User: A tryptophan on a loop of my target, a NADAR family protein from a Bdellovibrionales bacterium, sits among side chains from all three CDRs of a nanobody. How do edits change this interface?

The target is: MKFKGKRLFLVSLLCISTLVEAKGYPDHWWKVVDQKEAKWWEVLPQKAQPGEVVLSKRNELGLLSNFAATPFVLDGKRYASLEGFWQMMLYPESSNDQRINKKVQWKYTREQVAHMVAFEAKKAGDLAYNNMKILGINYVTYQGKKIIYKTSEKGDHYKLILRATLAKLEQNPKVQAVLMQTKGLRLVPDHVQPLDAPPSWKYHKIYMEIRDKDLLKQTL

The starting nanobody is: QVQLQESGGGLVQAGGSLRLSCAASGRTSRLYAAGWFRKAPGKEREFVAAINLRTGSTYYADSVKGRFAFSRDNAKNTVYLQMNSLKPEDTAVYYCVASRLADSEDVFESEDAYWGQGTQVTVSS

The predicted pose of the binder on its target:
Amino acid sequence: MKFKGKRLFLVSLLCISTLVEAKGYPDHWWKVVDQKEAKWWEVLPQKAQPGEVVLSKRNELGLLSNFAATPFVLDGKRYASLEGFWQMMLYPESSNDQRINKKVQWKYTREQVAHMVAFEAKKAGDLAYNNMKILGINYVTYQGKKIIYKTSEKGDHYKLILRATLAKLEQNPKVQAVLMQTKGLRLVPDHVQPLDAPPSWKYHKIYMEIRDKDLLKQTL
Amino acid sequence: QVQLQESGGGLVQAGGSLRLSCAASGRTSRLYAAGWFRKAPGKEREFVAAINLRTGSTYYADSVKGRFAFSRDNAKNTVYLQMNSLKPEDTAVYYCVASRLADSEDVFESEDAYWGQGTQVTVSS
Repeated sequence: MKFKGKRLFLVSLLCISTLVEAKGYPDHWWKVVDQKEAKWWEVLPQKAQPGEVVLSKRNELGLLSNFAATPFVLDGKRYASLEGFWQMMLYPESSNDQRINKKVQWKYTREQVAHMVAFEAKKAGDLAYNNMKILGINYVTYQGKKIIYKTSEKGDHYKLILRATLAKLEQNPKVQAVLMQTKGLRLVPDHVQPLDAPPSWKYHKIYMEIRDKDLLKQTL
Repeated sequence: QVQLQESGGGLVQAGGSLRLSCAASGRTSRLYAAGWFRKAPGKEREFVAAINLRTGSTYYADSVKGRFAFSRDNAKNTVYLQMNSLKPEDTAVYYCVASRLADSEDVFESEDAYWGQGTQVTVSS
């Protein structure tokens, strides 16, 4: 409709309206995945609504998953992934820790979990949740401080996860570059999250906040 | 806070069919995955099928693929396992499971999973 001398595209118009800025996003971010190859829990790239991108583990957007092997240092200690960082906080921190109790067995040490990635770290977390349920404990620890987690507010646990996410981005330039390439898009998880999920579980929103508020430029 | 009740088990001849039902009660709006497991005498409990309750995507163990079909009725908070072409080796107690998570293949092994009491399926030769 902006074409002089063209007759076919009247269409419609409709359409039309104001042009939305087209971004030079990689086409493969929306590449259709064969349903036979999909995991049953997966939200596939082609399910993205207009203005969205799914943070699929099938491409570089998977670097924005907690599972990714994206090592970072926080407060003088090295972690292999955000998942390992998250899950190690469930494990006893010192010899006087209340979670050291004859009712339960701890398969891993906190240090071992800190160096895990992906499904290994998640499995370690599942074992820890079982122990915490038996013990009736609803806190994690970081640097000796008890932190209530799974809260609906952006409290101490959320702030810690945000700080760790910033460290991951600052120390992994490839991940930072991927995040900034998504500017203009709404990030969507590659799995369905509970509606009442704590803010700390909503990693896609944490990344959008960091990207859109320039938090990397404001820290350090 | 979630209770699961299986039904539809019974005795059937090889080649026959059964439909298992699993009705959920309690705080069911927070369930995101359902599955079926089975336990035969002298064997470990094994995975049979899973469904994503939000997307409807299904997954089957190789031993049942093409013979079993997982479905749901969200209005009734009920999931179904249609079992066709049954074999004697399908004989087991079948357990319904549901989870508050649908983010990995291990969601039924976590604290967010709820298990039914099981229903017996016996396939005679």

Model: That is the target's Trp40, numbering each chain sequentially rather than by an antibody scheme. All structures and binding effects here are predictions, not experimental findings.

User: What does S110T do? The binder's Ser110, in CDR3, only grazes the target's Asp126.

Model: It is expected to help, and becomes the working design. Thr110 rests against Asp126, probably thanks to its extra methyl group. Elsewhere, binder Ser57 gains a hydrogen bond to target Gln35, while binder Glu111 loses its salt bridge to Lys150.

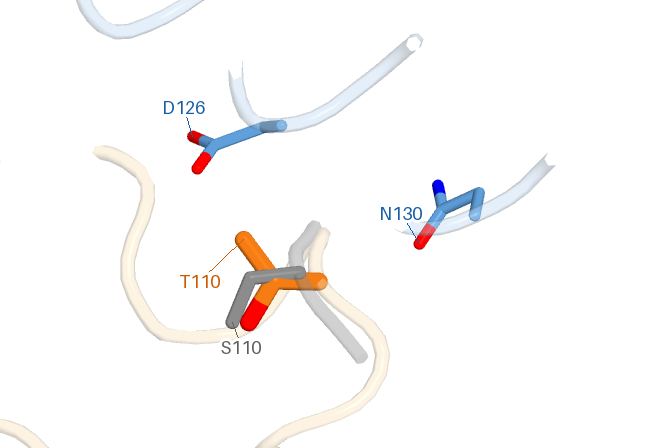
S110T near Asp126 and Asn130, with the old side chain gray, the new one orange and target residues blue. In every panel, a dashed line is a polar contact in that particular model; the text goes by what most predictions agree on, which may be fewer bonds.

User: And V107Y+T110H? In CDR3, Val107 touches the target's Trp40, and Thr110 touches Asp126.

Model: This mutant scores far below the working design and cannot be placed reliably. The larger rings may crowd the interface, but neither can be blamed alone.

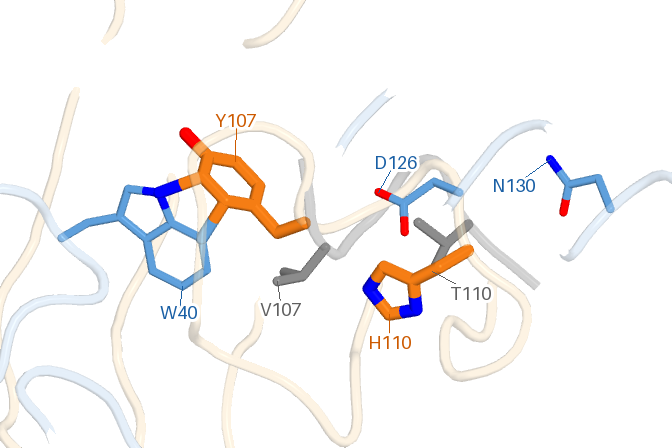
V107Y+T110H with the target's Trp40, Asp126 and Asn130.

User: What about L101M? Leu101, in CDR3, lies against the target's Pro194 and Trp201.

Model: Predicted binding is about the same, so leucine stays. Methionine reaches the same partners, suggesting that either nonpolar chain suits this patch.

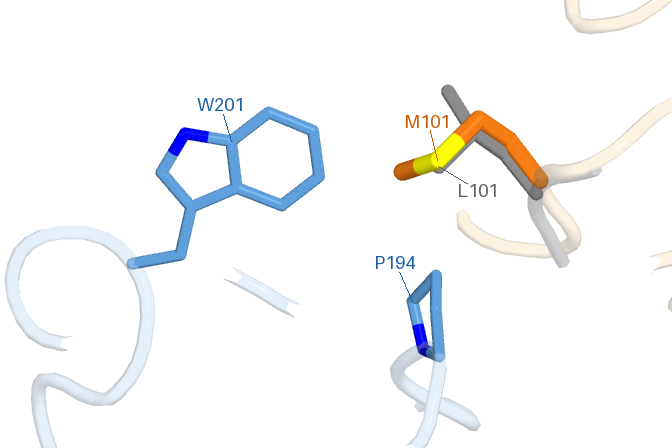
L101M beside the target's Pro194 and Trp201.

User: Tyr59 in CDR2 and Phe108 in CDR3 both contact the target's Trp40. How does Y59L+F108T fare?

Model: It brings a large predicted loss, with no dependable pose. Smaller side chains probably leave the indole ring less well enclosed, though the edits are not separated.

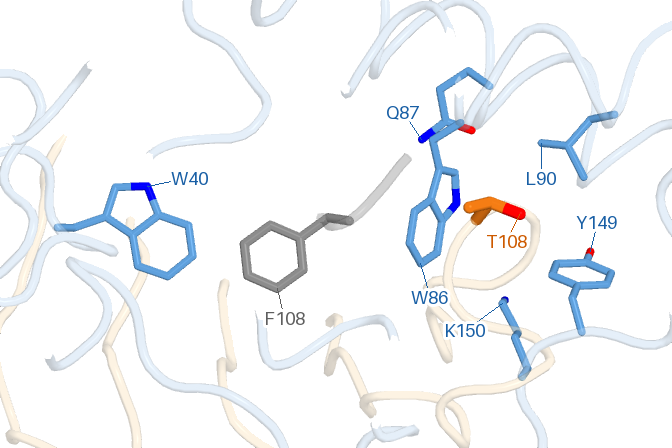
F108T, with the mutant laid onto the earlier pose, near the target's Trp40, Trp86 and Tyr149.

User: Next is D103T+S104K in CDR3. Asp103 forms a salt bridge with the target's Lys122 and touches His191; Ser104 meets Phe119 and Lys122.

Model: The modelled interaction gets much weaker, and its geometry is uncertain. Removing an acid and adding a positive charge beside Lys122 could both contribute.

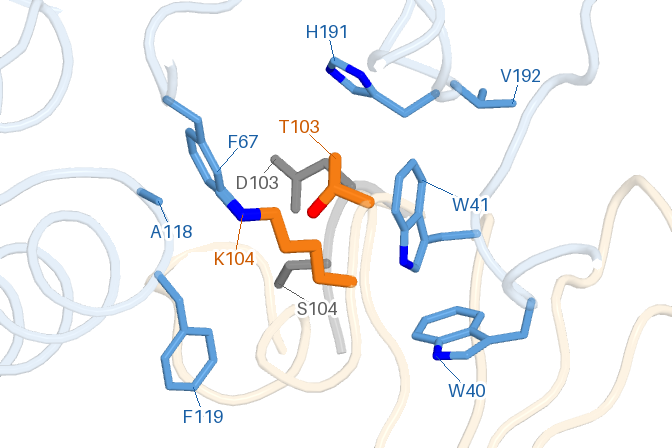
D103T+S104K with the target's Trp41, Phe119 and His191.

User: And R100K+E111P, also in CDR3? Arg100 now just brushes the target's Pro194 and Asp196, while Glu111 lies along Tyr129, Asn130 and Lys133.

Model: This mutant scores above the working design and replaces it. Lys100 only skims Pro194, and Pro111 keeps the glutamate's partners. Binder Asp112 now contacts and hydrogen-bonds to Tyr129, although the Ser57 bond to Gln35 disappears. Proline may steady the loop against this helix, but the credit belongs to the pair.

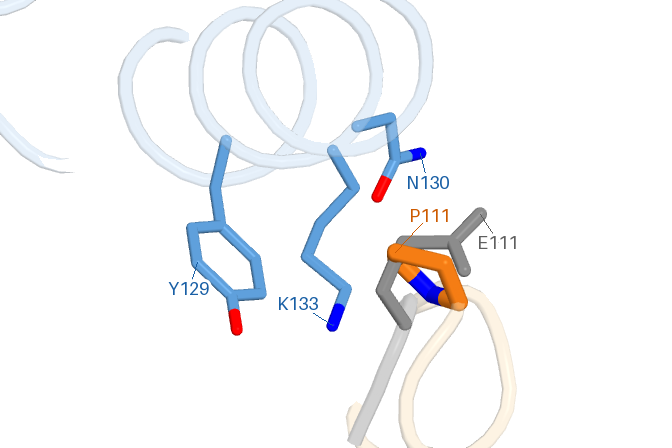
E111P against the target's Tyr129, Asn130 and Lys133.

User: How about D106M? Asp106, in CDR3, makes a salt bridge with the target's Lys123.

Model: It is expected to hurt, so aspartate remains. Methionine still touches Lys123, but nonpolar contact apparently cannot replace the charge pairing.

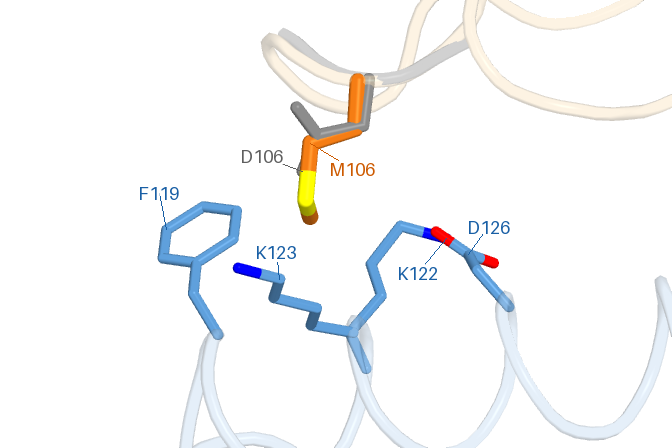
D106M near the target's Phe119, Lys122, Lys123 and Asp126.

User: What happens with Y32A? Tyr32, in CDR1, covers the target's Val192 and Pro194 and hydrogen-bonds to the Leu195 backbone.

Model: The mutant is predicted to bind much more tightly and becomes the working design. Ala32 touches only Val192, but its neighbours adjust. Binder Asn52 gains a hydrogen bond to the Trp41 backbone, Lys100 forms a salt bridge with Asp196, and Leu101 trades Trp201 for Gln193. Despite its own contacts, the tyrosine may have kept the surrounding loops from seating well.

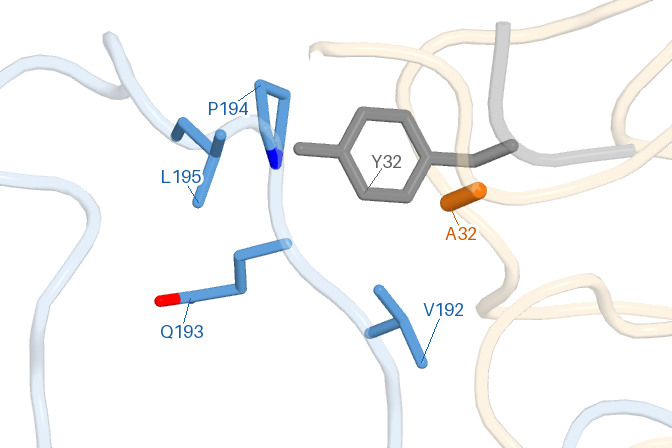
Y32A beside the target's Val192, Gln193, Pro194 and Leu195.

User: And S104F? Ser104 still sits against the target's Phe119 and Lys122.

Model: The predicted loss is large, and no convincing pose emerges. Together with the earlier lysine mutant, this suggests little room for a big side chain here.

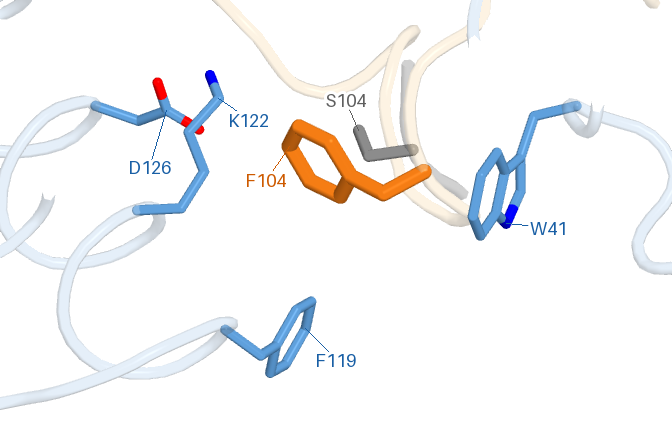
S104F among the target's Trp41, Phe119, Lys122 and Asp126.

User: What of L101F, now that Leu101 contacts the target's Gln193 and Pro194?

Model: It scores below the working design. Phe101 touches Pro194 and Trp201, and binder Arg30 gains contact with Asp196, but Lys100 loses its salt bridge to that aspartate. A rigid ring may disturb the loop where flexible chains do not.

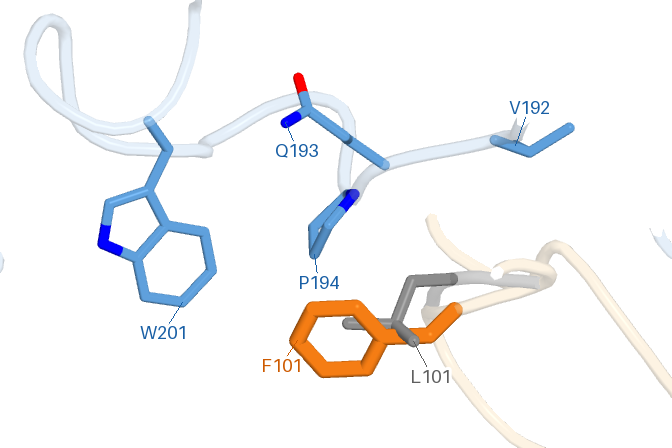
L101F with the target's Val192, Gln193, Pro194 and Trp201.

User: Does E109L matter? Glu109, in CDR3, now hardly reaches the target's Asn130.

Model: The modelled interaction is essentially unchanged, and glutamate is kept. Leucine finds no lasting partner, so this position seems peripheral.

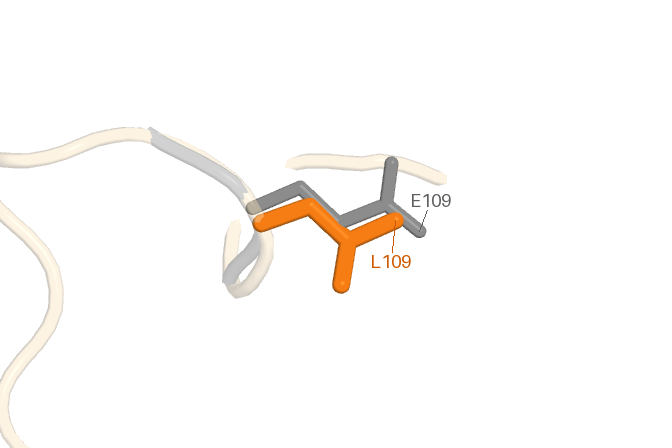
E109L, with no target residue close enough to be drawn.

User: What about D103Y+D106E? Asp103 pairs with the target's Lys122 and touches His191, while Asp106 is now only marginally in contact with Lys123.

Model: This is expected to hurt badly, and the binder has no well-defined placement. Both mutants that replace Asp103 fare poorly, hinting that its salt bridge matters, but each carries a second edit.

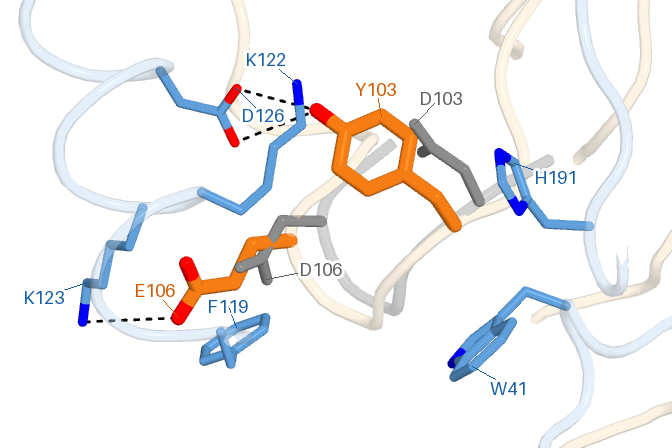
D103Y+D106E near the target's Lys122, Lys123 and His191.

User: And S29W? Ser29, in CDR1, lightly touches the target's Leu195.

Model: It scores level with the working design and is not adopted. Trp29 does lean on Leu195, but the added contact, perhaps too exposed, brings no clear benefit.

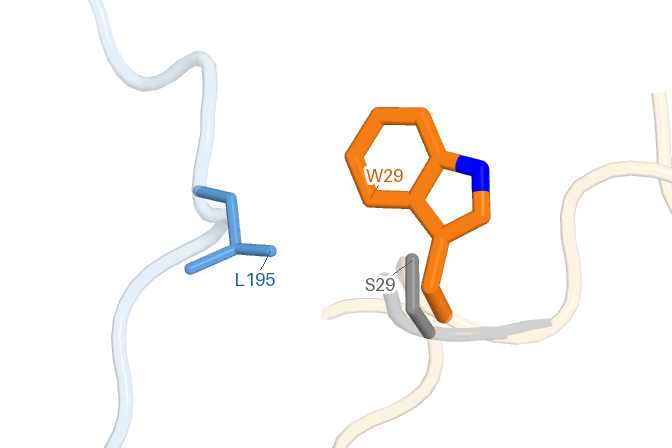
S29W beside the target's Leu195.

User: How does N52M do? Asn52, in CDR2, touches the target's Trp40 and hydrogen-bonds to the backbone of Trp40 and Trp41.

Model: It is predicted to bind far more weakly. Methionine contacts both tryptophans but makes neither hydrogen bond. Binder Ser57 also loses Trp40, and Arg54 and Ala102 lose Val192, so the asparagine probably positions its neighbours.

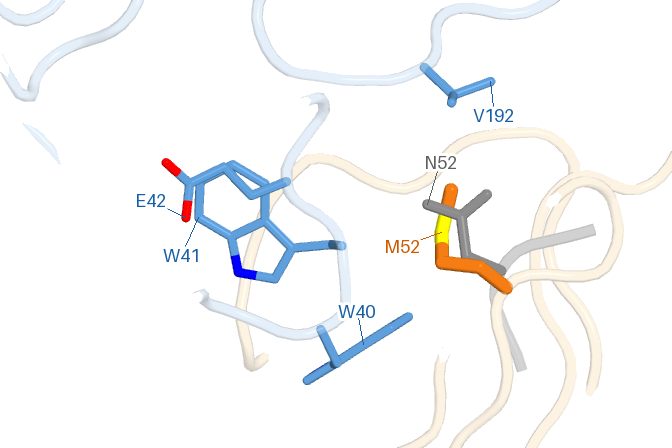
N52M with the target's Trp40, Trp41, Glu42 and Val192.

User: And A50I+N52L? Ala50, also in CDR2, adjoins the target's Trp40, and Asn52 makes those backbone bonds.

Model: The mutant scores far below the working design. Ile50 keeps contact with Trp40, but Leu52 scarcely reaches it. Binder Ala102 shifts from Trp41 to Trp40, and Arg30 gains contact with Asp196, while Ser57 loses Trp40 and Leu101 loses Gln193. The missing hydrogen bonds are a likely cause, though Ile50 may contribute.

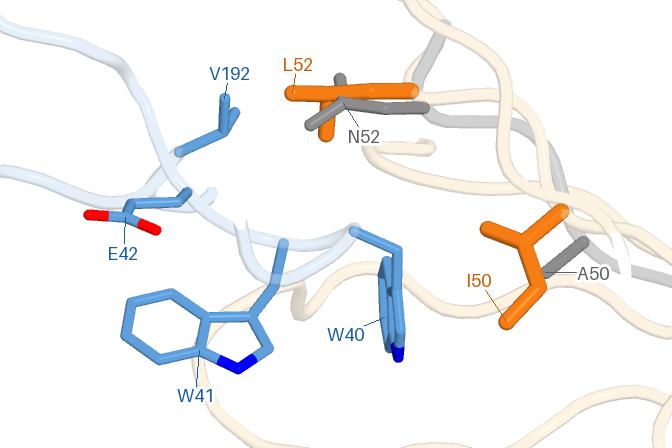
A50I+N52L near the target's Trp40, Trp41, Glu42 and Val192.

User: What about N52D, at that same contact with the Trp40 and Trp41 backbone?

Model: The modelled interaction gets much weaker, leaving no trustworthy pose. Aspartate matches asparagine in shape, but cannot donate a side-chain hydrogen bond and brings negative charge near the target's Glu42. All three replacements suggest that the amide itself matters.

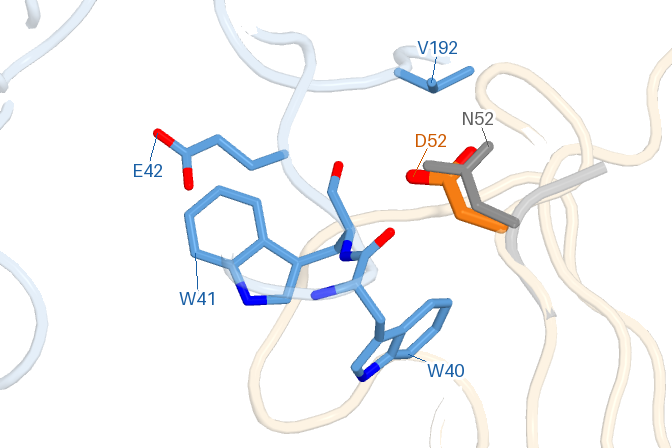
N52D, laid onto the earlier pose, with the target's Trp40, Trp41, Glu42 and Val192.

User: Which design comes out best?

Model: The one carrying Y32A+R100K+S110T+E111P, which is predicted to bind much more tightly than the start, with a confidently modelled interface.

Its sequence is: QVQLQESGGGLVQAGGSLRLSCAASGRTSRLAAAGWFRKAPGKEREFVAAINLRTGSTYYADSVKGRFAFSRDNAKNTVYLQMNSLKPEDTAVYYCVASKLADSEDVFETPDAYWGQGTQVTVSS

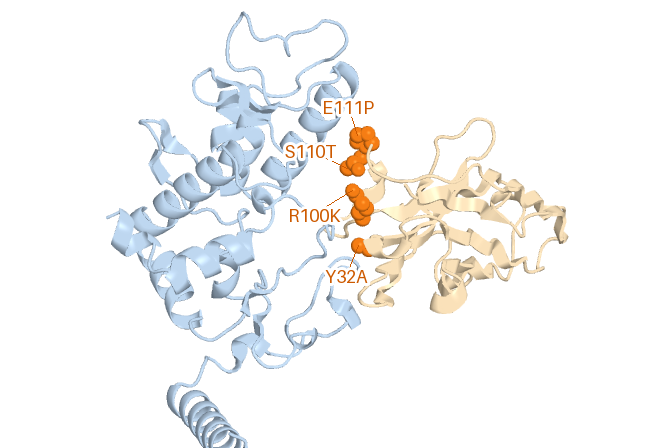
The final complex, with the target pale blue, the binder pale orange and side chains that differ from the start as orange spheres.

User: So what does this target want from a binder?

Model: The predictions favor enclosing the target's Trp40 with binder Ala33, Ala50, Ser57, Tyr59, Val107 and Phe108, while the Asn52 amide bonds to the Trp40 and Trp41 backbone.

Along the target loop from Val192 to Asp196, they favor a small residue at binder position 32, a flexible nonpolar chain at 101, and positive Arg30 and Lys100 facing Asp196.

Against the target's helices, they favor acids at binder positions 103 and 106 near Lys122 and Lys123, a small residue at 104, threonine at 110, and Pro111 with Asp112 beside Tyr129 and Lys133.

They argue against replacing Asn52, putting rings at 101 or 104, or shrinking Tyr59 and Phe108 together. The larger hydrophobic residues tried at 29 and 109 offer no predicted gain.